The surface that the binder covered on this methyltransferase type 11 domain-containing protein from Vagococcus was largely nonpolar. It spanned a helix rich in leucine and methionine, aromatic residues near the N-terminus, and loops with scattered charges. The binder lay across it with two helices. Structures and binding outcomes alike were computed predictions, not measurements.

Target: MKAKFWDKLAPSFDKNNTINPLLLETIKNYLSSQDNLLEIGTGTGQMAEALSESCYFIEASDFSPEMIARGKEKQLAPNINLSIQDVANLTFSDRSFEVVLAINILHVVSDIDQVLKEVHRVLKTGGYFISVVPIFKQNKLKFFLLSFLMKLMKFRLWSISDYRTLYTKYKFEIICERSISDDGSSILLIGKKE

Starting binder: HDEEDDEEDERERRRRVRLARRLFSLLRRYLHPIILREHRESGDDDDEAALERELARLDADVQNYMDSVIRKIYYEDVIRRLRRRRR

Modelled complex:
């Protein structure tokens, strides 16, 4: 994939937004300096860098070779390894991580059931699956047309209830659900591997 | 890995992204008058700050929806290429 292609797409995926402080603080409460953390959908590693002093090792993975290449150009902390991964077929051993982090990626993946199976597989018992998911408005007249358009493009329009069901289906006990945005459009969901 | 397949994939991806951007732009232009009409019909409400906040919120929501669709298009393109190369 050519560098010019990345110049047009990567900036929109890796916006230089500041990390939400509430999100960062909440994630840190589930980390220990001895933990191995896997992030799926890391982009260029912005969140992994912010968490680097809060855990032992971070496997910061993404499906995009170009995002990983850009992440490697940064001077990320030495305990971060950037890797290209198909999230539906992770190369890691069973029960390798205390925490798996998925920020704004679950609504994008095609094989969501297989992704959840792989997350469950690589997590240690008692480990945490932490995700941030967008909740798209579907219940106002002015958003019905928008919802129809997104369905026509086969985009996943899930409610928070759908994500709860997904977690429970794959043996995660939901221990935290909180909005990290003022309007409820971005929800942090934490499940414990039973 | 085939250069013709890669060029066709890039052309398809570009077309899907352009279509998505156009559709969301048209939808935003369609929704703005509806919000303006609802504001006028809410009575003697001259709270221009409330209208401005509502329009900004709509624009942010439409942008977020569009970005998510574009990211999905990109994901599908990259994953298809990754899986093809492993065959």
């Amino acid at each position: 994939m050519k560098a010019k292609f990345w110049d047009k797409l990567a900036p929109s995926f890796d916006k230089n937004n500041t990390i939400n402080p509430l999100l960062l603080e909440t994630i840190k409460n589930y980390l220990s300096s001895q933990d191995n953390l896997l992030e799926i959908g890391t982009g260029t590693g912005q969140m992994a860098e912010a968490l680097s002093e809060s855990c032992y090792f971070i496997e910061a993975s993404d499906f995009s070779p170009e995002m990983i290449a850009r992440g490697k150009e940064k001077q990320l902390a030495p305990n971060i390894n950037l890797s290209i991964q198909d999230v539906a077929n992770l190369t890691f051993s069973d029960r390798s991580f205390e925490v798996v982090l998925a920020i704004n990626i679950l609504h994008v993946v095609s094989d969501i059931d297989q992704v959840l199976k792989e997350v469950h597989r690589v997590l240690k018992t008692g480990g945490y699956f932490i995700s941030v998911v967008p909740i798209f408005k579907q219940n106002k007249l002015k958003f019905f047309l928008l919802s129809f358009l997104m369905k026509l493009m086969k985009f996943r329009l899930w409610s928070i209830s759908d994500y709860r069901t997904l977690y429970t289906k794959y043996k995660f006990e939901i221990i935290c659900e909180r909005s990290i945005s003022d309007d409820g459009s971005s929800i942090l969901l934490i499940g414990k591997k039973e | 890995h085939d250069e013709e397949d890669d060029e066709e994939d890039e052309r398809e991806r570009r077309r899907r992204v352009r279509l998505a951007r156009r559709l969301f732009s048209l939808l935003r232009r369609y929704l703005h008058p509806i919000i303006l009409r609802e504001h006028r019909e809410s009575g003697d409400d001259d709270d221009e700050a409330a209208l401005e906040r509502e329009l900004a919120r709509l624009d942010a929501d439409v942008q977020n929806y569009m970005d998510s669709v574009i990211r999905k298009i990109y994901y599908e393109d990259v994953i298809r290429r990754l899986r093809r190369r492993r065959r």

## Leu27Gln/Ser68Val

Leu27Gln/Ser68Val was predicted to be strongly deleterious. The binder's Leu27 had rested on target Leu145 and Leu146, and its Ser68 on target Phe155, but the candidate had no reliable bound arrangement. A polar amide against leucines, or a branched valine in a helix, could have been responsible.

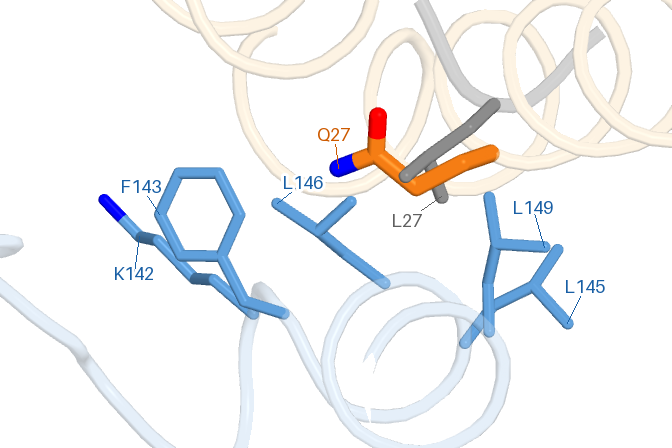
Leu27Gln near target Leu145, Leu146 and Leu149, with the old side chain gray, the new one orange and target residues blue. Each close-up shows one of several predicted models, with close polar atoms joined by dashes; the description keeps to bonds found in a majority of the models.

## Ser68Pro

Predicted affinity was far lower with Ser68Pro. Serine had touched target Phe155, whereas the proline variant could not be placed with confidence. Proline lacks a backbone amide hydrogen and probably distorted the second helix.

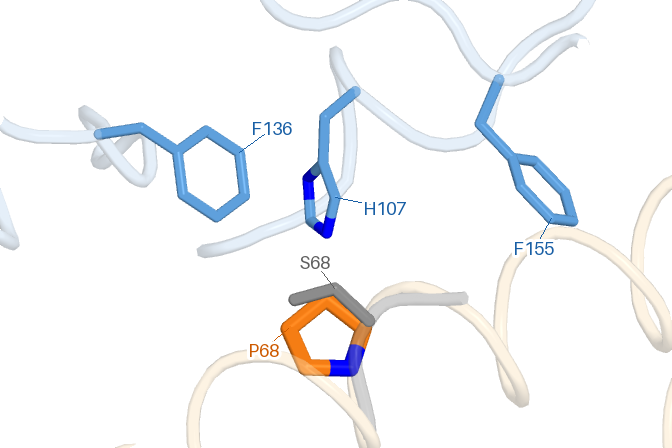
Ser68Pro beside target His107, Phe136 and Phe155.

## Leu82Ala

Leu82Ala gave a much poorer predicted binder, with no dependable docking. Leucine had covered target Ile84 near the end of the second helix. Alanine was presumably too short to maintain that hydrophobic contact.

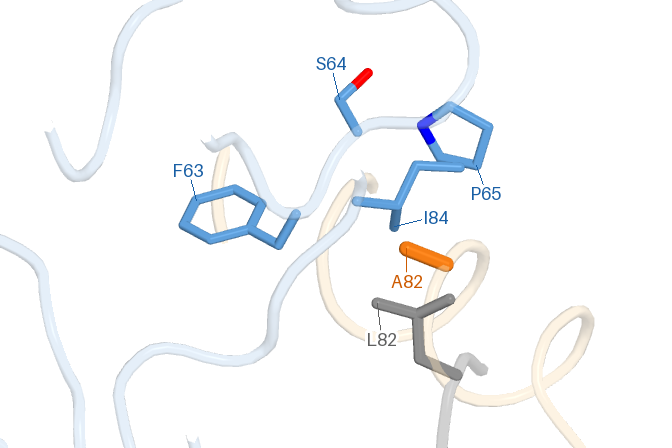
Leu82Ala with target Phe63, Pro65 and Ile84.

## Ala20Met/Glu76Met

Ala20Met/Glu76Met was computed to be highly unfavorable. The binder's Ala20 had only grazed target Met153, and its Glu76 target Ser110. The new complex was too uncertain to interpret, and such faint original contacts did not explain the result.

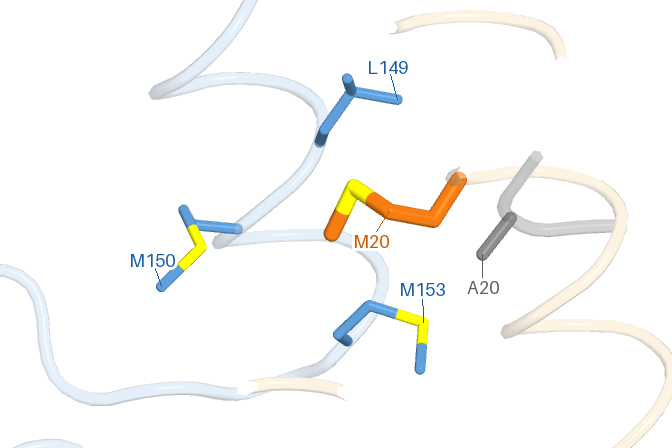
Ala20Met near target Leu149, Met150 and Met153.

## Glu38Ile/Glu54Leu

Glu38Ile/Glu54Leu was predicted to be very damaging, leaving no trustworthy model of the complex. Both binder glutamates had formed salt bridges with target Lys142. Replacing them together with hydrocarbon side chains may have left that charge poorly compensated.

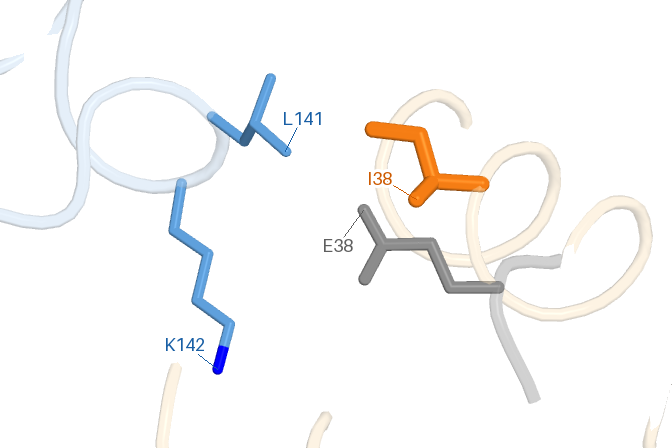
Glu38Ile next to target Leu141 and Lys142.

## Glu38Trp/Arg57Pro

With Glu38Trp/Arg57Pro, predicted affinity fell sharply. The binder's Glu38 had paired with target Lys142, while its Arg57 had just brushed target Lys137. No convincing placement emerged, and either the lost charge or another helical proline could have been the cause.

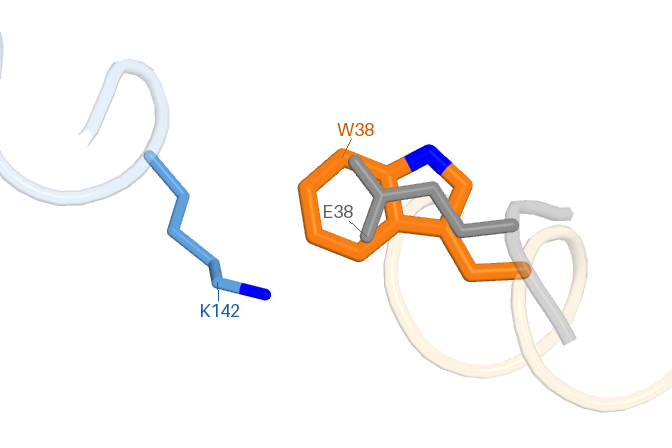
Glu38Trp near target Lys142, with the variant laid onto the earlier design's pose.

## Phe24Ile/Lys72Glu

Phe24Ile/Lys72Glu made a far poorer predicted binder, of uncertain position. The binder's Phe24 had spanned target Leu146, Leu149 and Met150, and its Lys72 had lain against target Phe155. Isoleucine offers less surface than phenylalanine, and glutamate has a shorter nonpolar stem than lysine, so either may have loosened the packing.

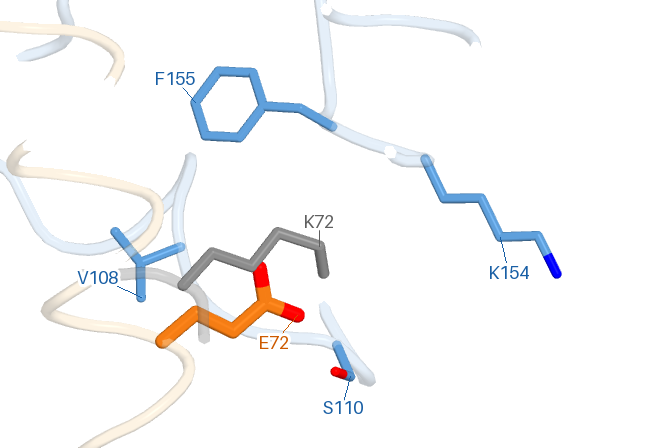
Lys72Glu near target Val108, Lys154 and Phe155, with the variant laid onto the earlier design's pose.

## Arg57Asn/Leu82Phe

Arg57Asn/Leu82Phe was computed to be severely unfavorable, and its contacts could not be read reliably. The binder's Arg57 had scarcely reached target Lys137, whereas its Leu82 had sat on target Ile84. A rigid ring may have fitted there badly, although asparagine could also have weakened the helix.

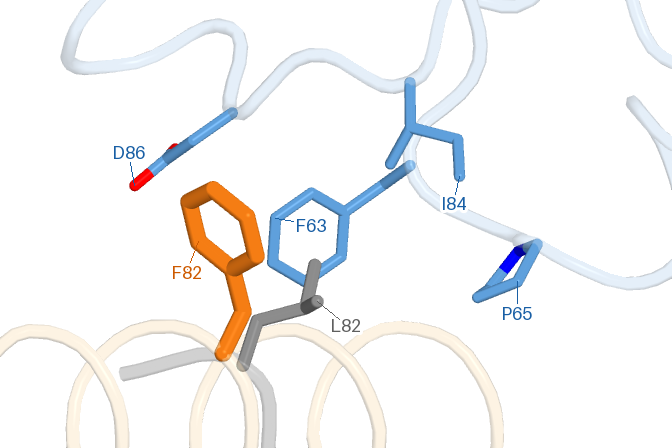
Leu82Phe among target Phe63, Ile84 and Asp86.

## Lys72Met

Lys72Met was predicted to be neutral. Methionine kept lysine's contact with target Phe155 and added target Val108 and Lys154, while the binder's Asp61 left target Phe143. A long, flexible side chain apparently sufficed here without a positive charge. The starting binder remained the best design so far.

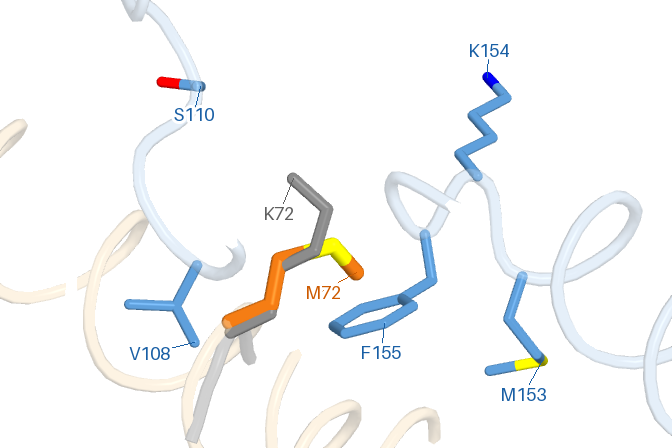
Lys72Met with target Val108, Lys154 and Phe155.

## Leu27Gly

Leu27Gly was predicted to be beneficial. Leucine had pressed on target Leu145 and Leu146, while glycine only skimmed target Leu145 and Leu149. The binder's Leu23 moved from target Leu149 to Met153, which binder Leu19 now also touched, and binder Glu10 reached target Lys2. Removing bulk may have let the first helix settle differently, outweighing glycine's usual cost to helix stability. This candidate became the best design so far.

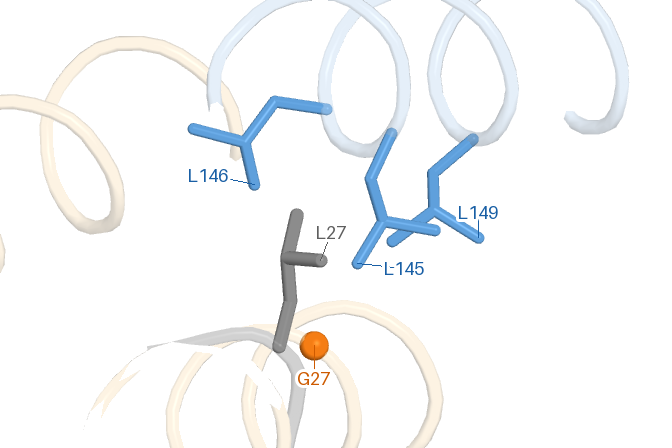
Leu27Gly facing target Leu145, Leu146 and Leu149.

## Glu10Trp

Added to the Leu27Gly design, Glu10Trp lowered predicted affinity greatly. Glutamate had touched target Lys2 and hydrogen-bonded to target Trp6. Tryptophan spread across target Met1, Lys2, Phe5 and Trp6 but lacked that bond. Farther away, binder Leu31 lost target Leu145, binder Tyr65 lost target Phe143, and binder Arg83 lost its salt bridge to target Asp111. The bulky ring may have gained local packing by shifting the rest of the interface.

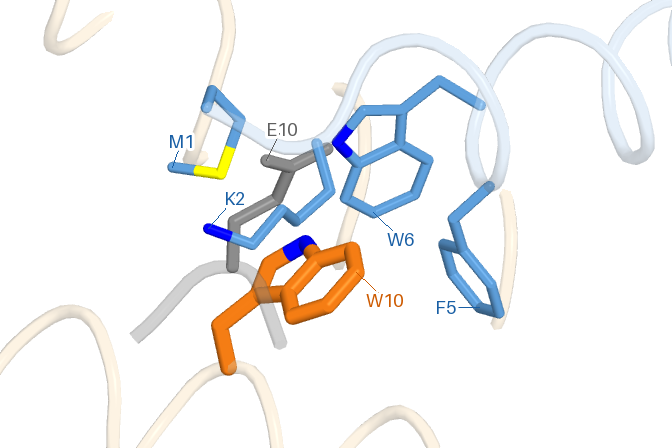
Glu10Trp with target Met1, Lys2, Phe5 and Trp6, with the old binder laid onto the new pose.

## Leu23His/Tyr75Phe

Leu23His/Tyr75Phe was predicted to be highly deleterious and yielded no credible complex. The binder's Leu23 had contacted target Met153, and its Tyr75 had nestled among target Phe63, Val108, Val109 and Ser110. Histidine brought polarity to a nonpolar contact, while phenylalanine removed a hydroxyl near a partly polar loop. Their effects could not be separated.

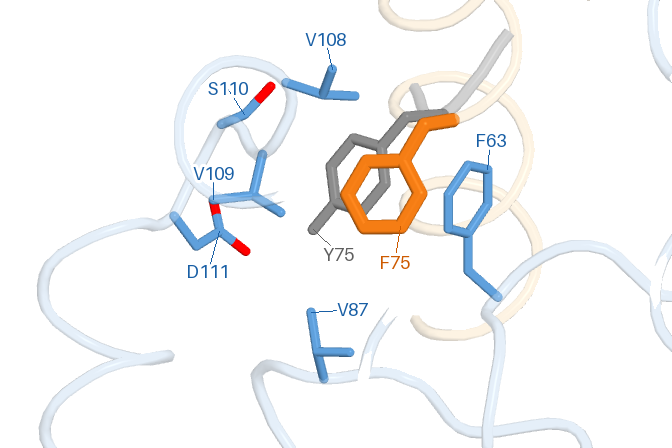
Tyr75Phe near target Phe63, Val108, Ser110 and Asp111, with the variant laid onto the earlier design's pose.

## Arg13Phe/Leu19Arg

Predicted affinity was higher with Arg13Phe/Leu19Arg. The binder's Arg13 had hardly touched target Trp6, whereas phenylalanine lay against target Phe5 and Leu9. Binder Arg19 retained leucine's contact with target Met153, and binder Tyr65 gained target Ser147. An aromatic ring on a hydrophobic patch was a plausible explanation, though neither substitution was tested alone. Both joined Leu27Gly in the best design so far.

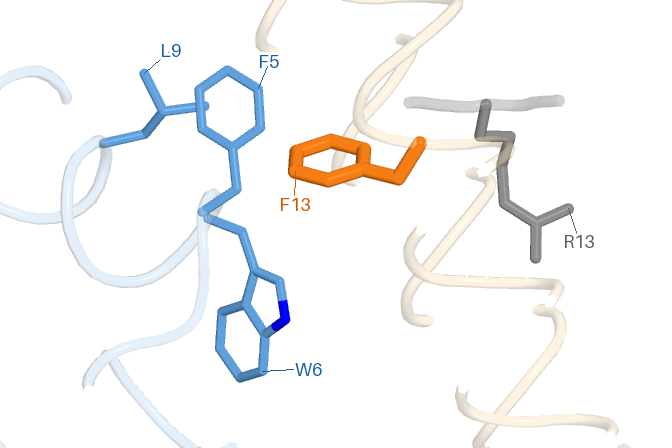
Arg13Phe against target Phe5, Trp6 and Leu9.

## Glu54Arg/Val78Thr

Glu54Arg/Val78Thr was predicted to be tolerated, without a clear gain, and was not kept. Binder position 54 by now had no persistent target contact with either charge. Threonine at binder position 78 touched target Phe63 as valine had, probably because their shapes are similar.

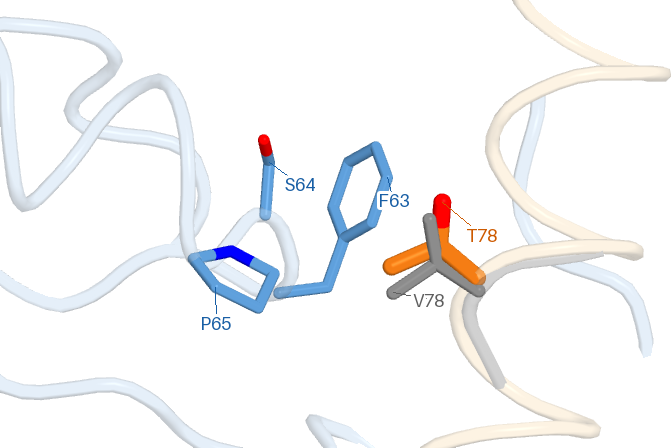
Val78Thr beside target Phe63, Ser64 and Pro65.

## Val69Ile/Leu82Lys

Val69Ile/Leu82Lys produced a much poorer predicted binder that could not be positioned reliably. The binder's Val69 had fitted among target Met150, Met153 and Phe155, where isoleucine may have been too large. Alternatively, lysine may have been a poor partner for target Ile84, which binder Leu82 had covered.

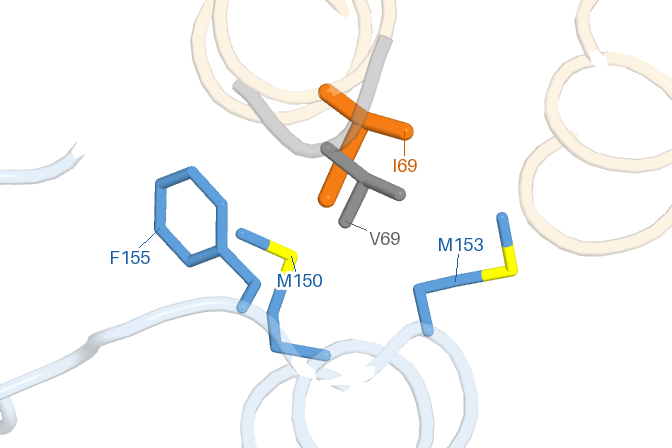
Val69Ile among target Met150, Met153 and Phe155.

## Glu10Arg/Asp67Ser

Glu10Arg/Asp67Ser left predicted affinity essentially unchanged and was not carried forward. The binder's Glu10 now only grazed target Phe5, and arginine made no lasting contact. Neither aspartate nor serine at binder position 67 steadily engaged the target, so there was probably little to lose.

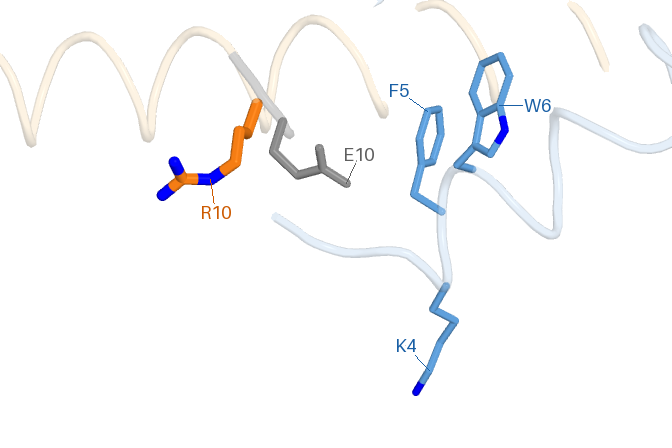
Glu10Arg near target Lys4, Phe5 and Trp6.

## Arg21Phe/Phe24Ile

Arg21Phe/Phe24Ile was computed to be strongly unfavorable. The binder's Arg21 had leaned on target Leu9, but phenylalanine found no stable partner. Binder Ile24 kept target Met150 and reached Met153, yet gave up Leu146 and Leu149. Binder Asp61 also lost its salt bridge to target Lys142, although binder Glu38 gained one. Thinner coverage of the target's helix may have mattered, but Phe24Ile was never tested alone.

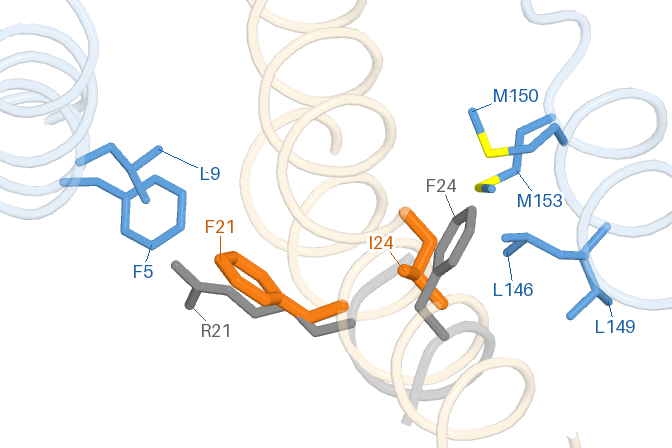
Phe24Ile and Arg21Phe with target Phe5, Leu9, Leu146, Leu149, Met150 and Met153.

## What the target wants

The overall best design carried Arg13Phe/Leu19Arg/Leu27Gly. It was a far better predicted binder than the start, with a confidently modelled interface.

Final binder: HDEEDDEEDEREFRRRVRRARRLFSLGRRYLHPIILREHRESGDDDDEAALERELARLDADVQNYMDSVIRKIYYEDVIRRLRRRRR

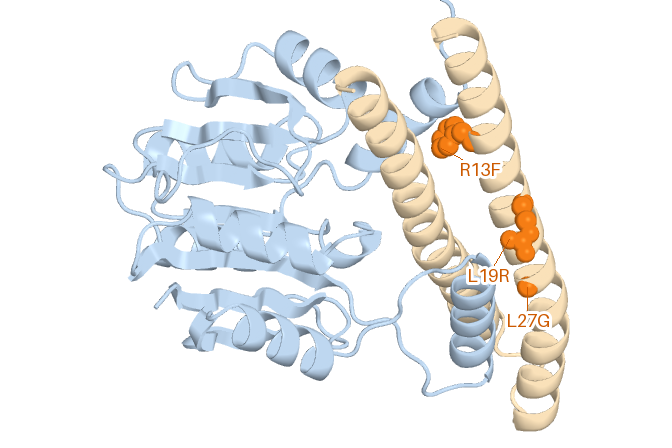
The final complex, with the target pale blue, the binder pale orange and side chains that differ from the start as orange spheres.

The predictions favored hydrophobic coverage of target Leu146, Met150, Met153 and Phe155, supplied by the binder's aromatic Phe24 and Tyr65 and compact Val69. They favored glycine over leucine at binder position 27, leucine at 82 against target Ile84, and a long, flexible side chain at 72. The binder's Phe13, introduced together with Arg19, covered target Phe5 and Leu9.

Polar contacts completed the modelled interface. Binder Tyr74 and Tyr75 both rested on target Phe63 and hydrogen-bonded to target Ser64 and Asp111, respectively. Binder Asp61 paired with target Lys142, and binder Arg83 with target Asp86 and Asp111.

The predictions argued against proline at binder position 68, alanine at 82 and tryptophan at 10. Less directly, because the substitutions came in pairs, they also discouraged isoleucine at 24 and nonpolar replacements for Glu38. Added local contacts were no advantage in themselves, and the predictions favored side chains that let both helices sit well on the target together.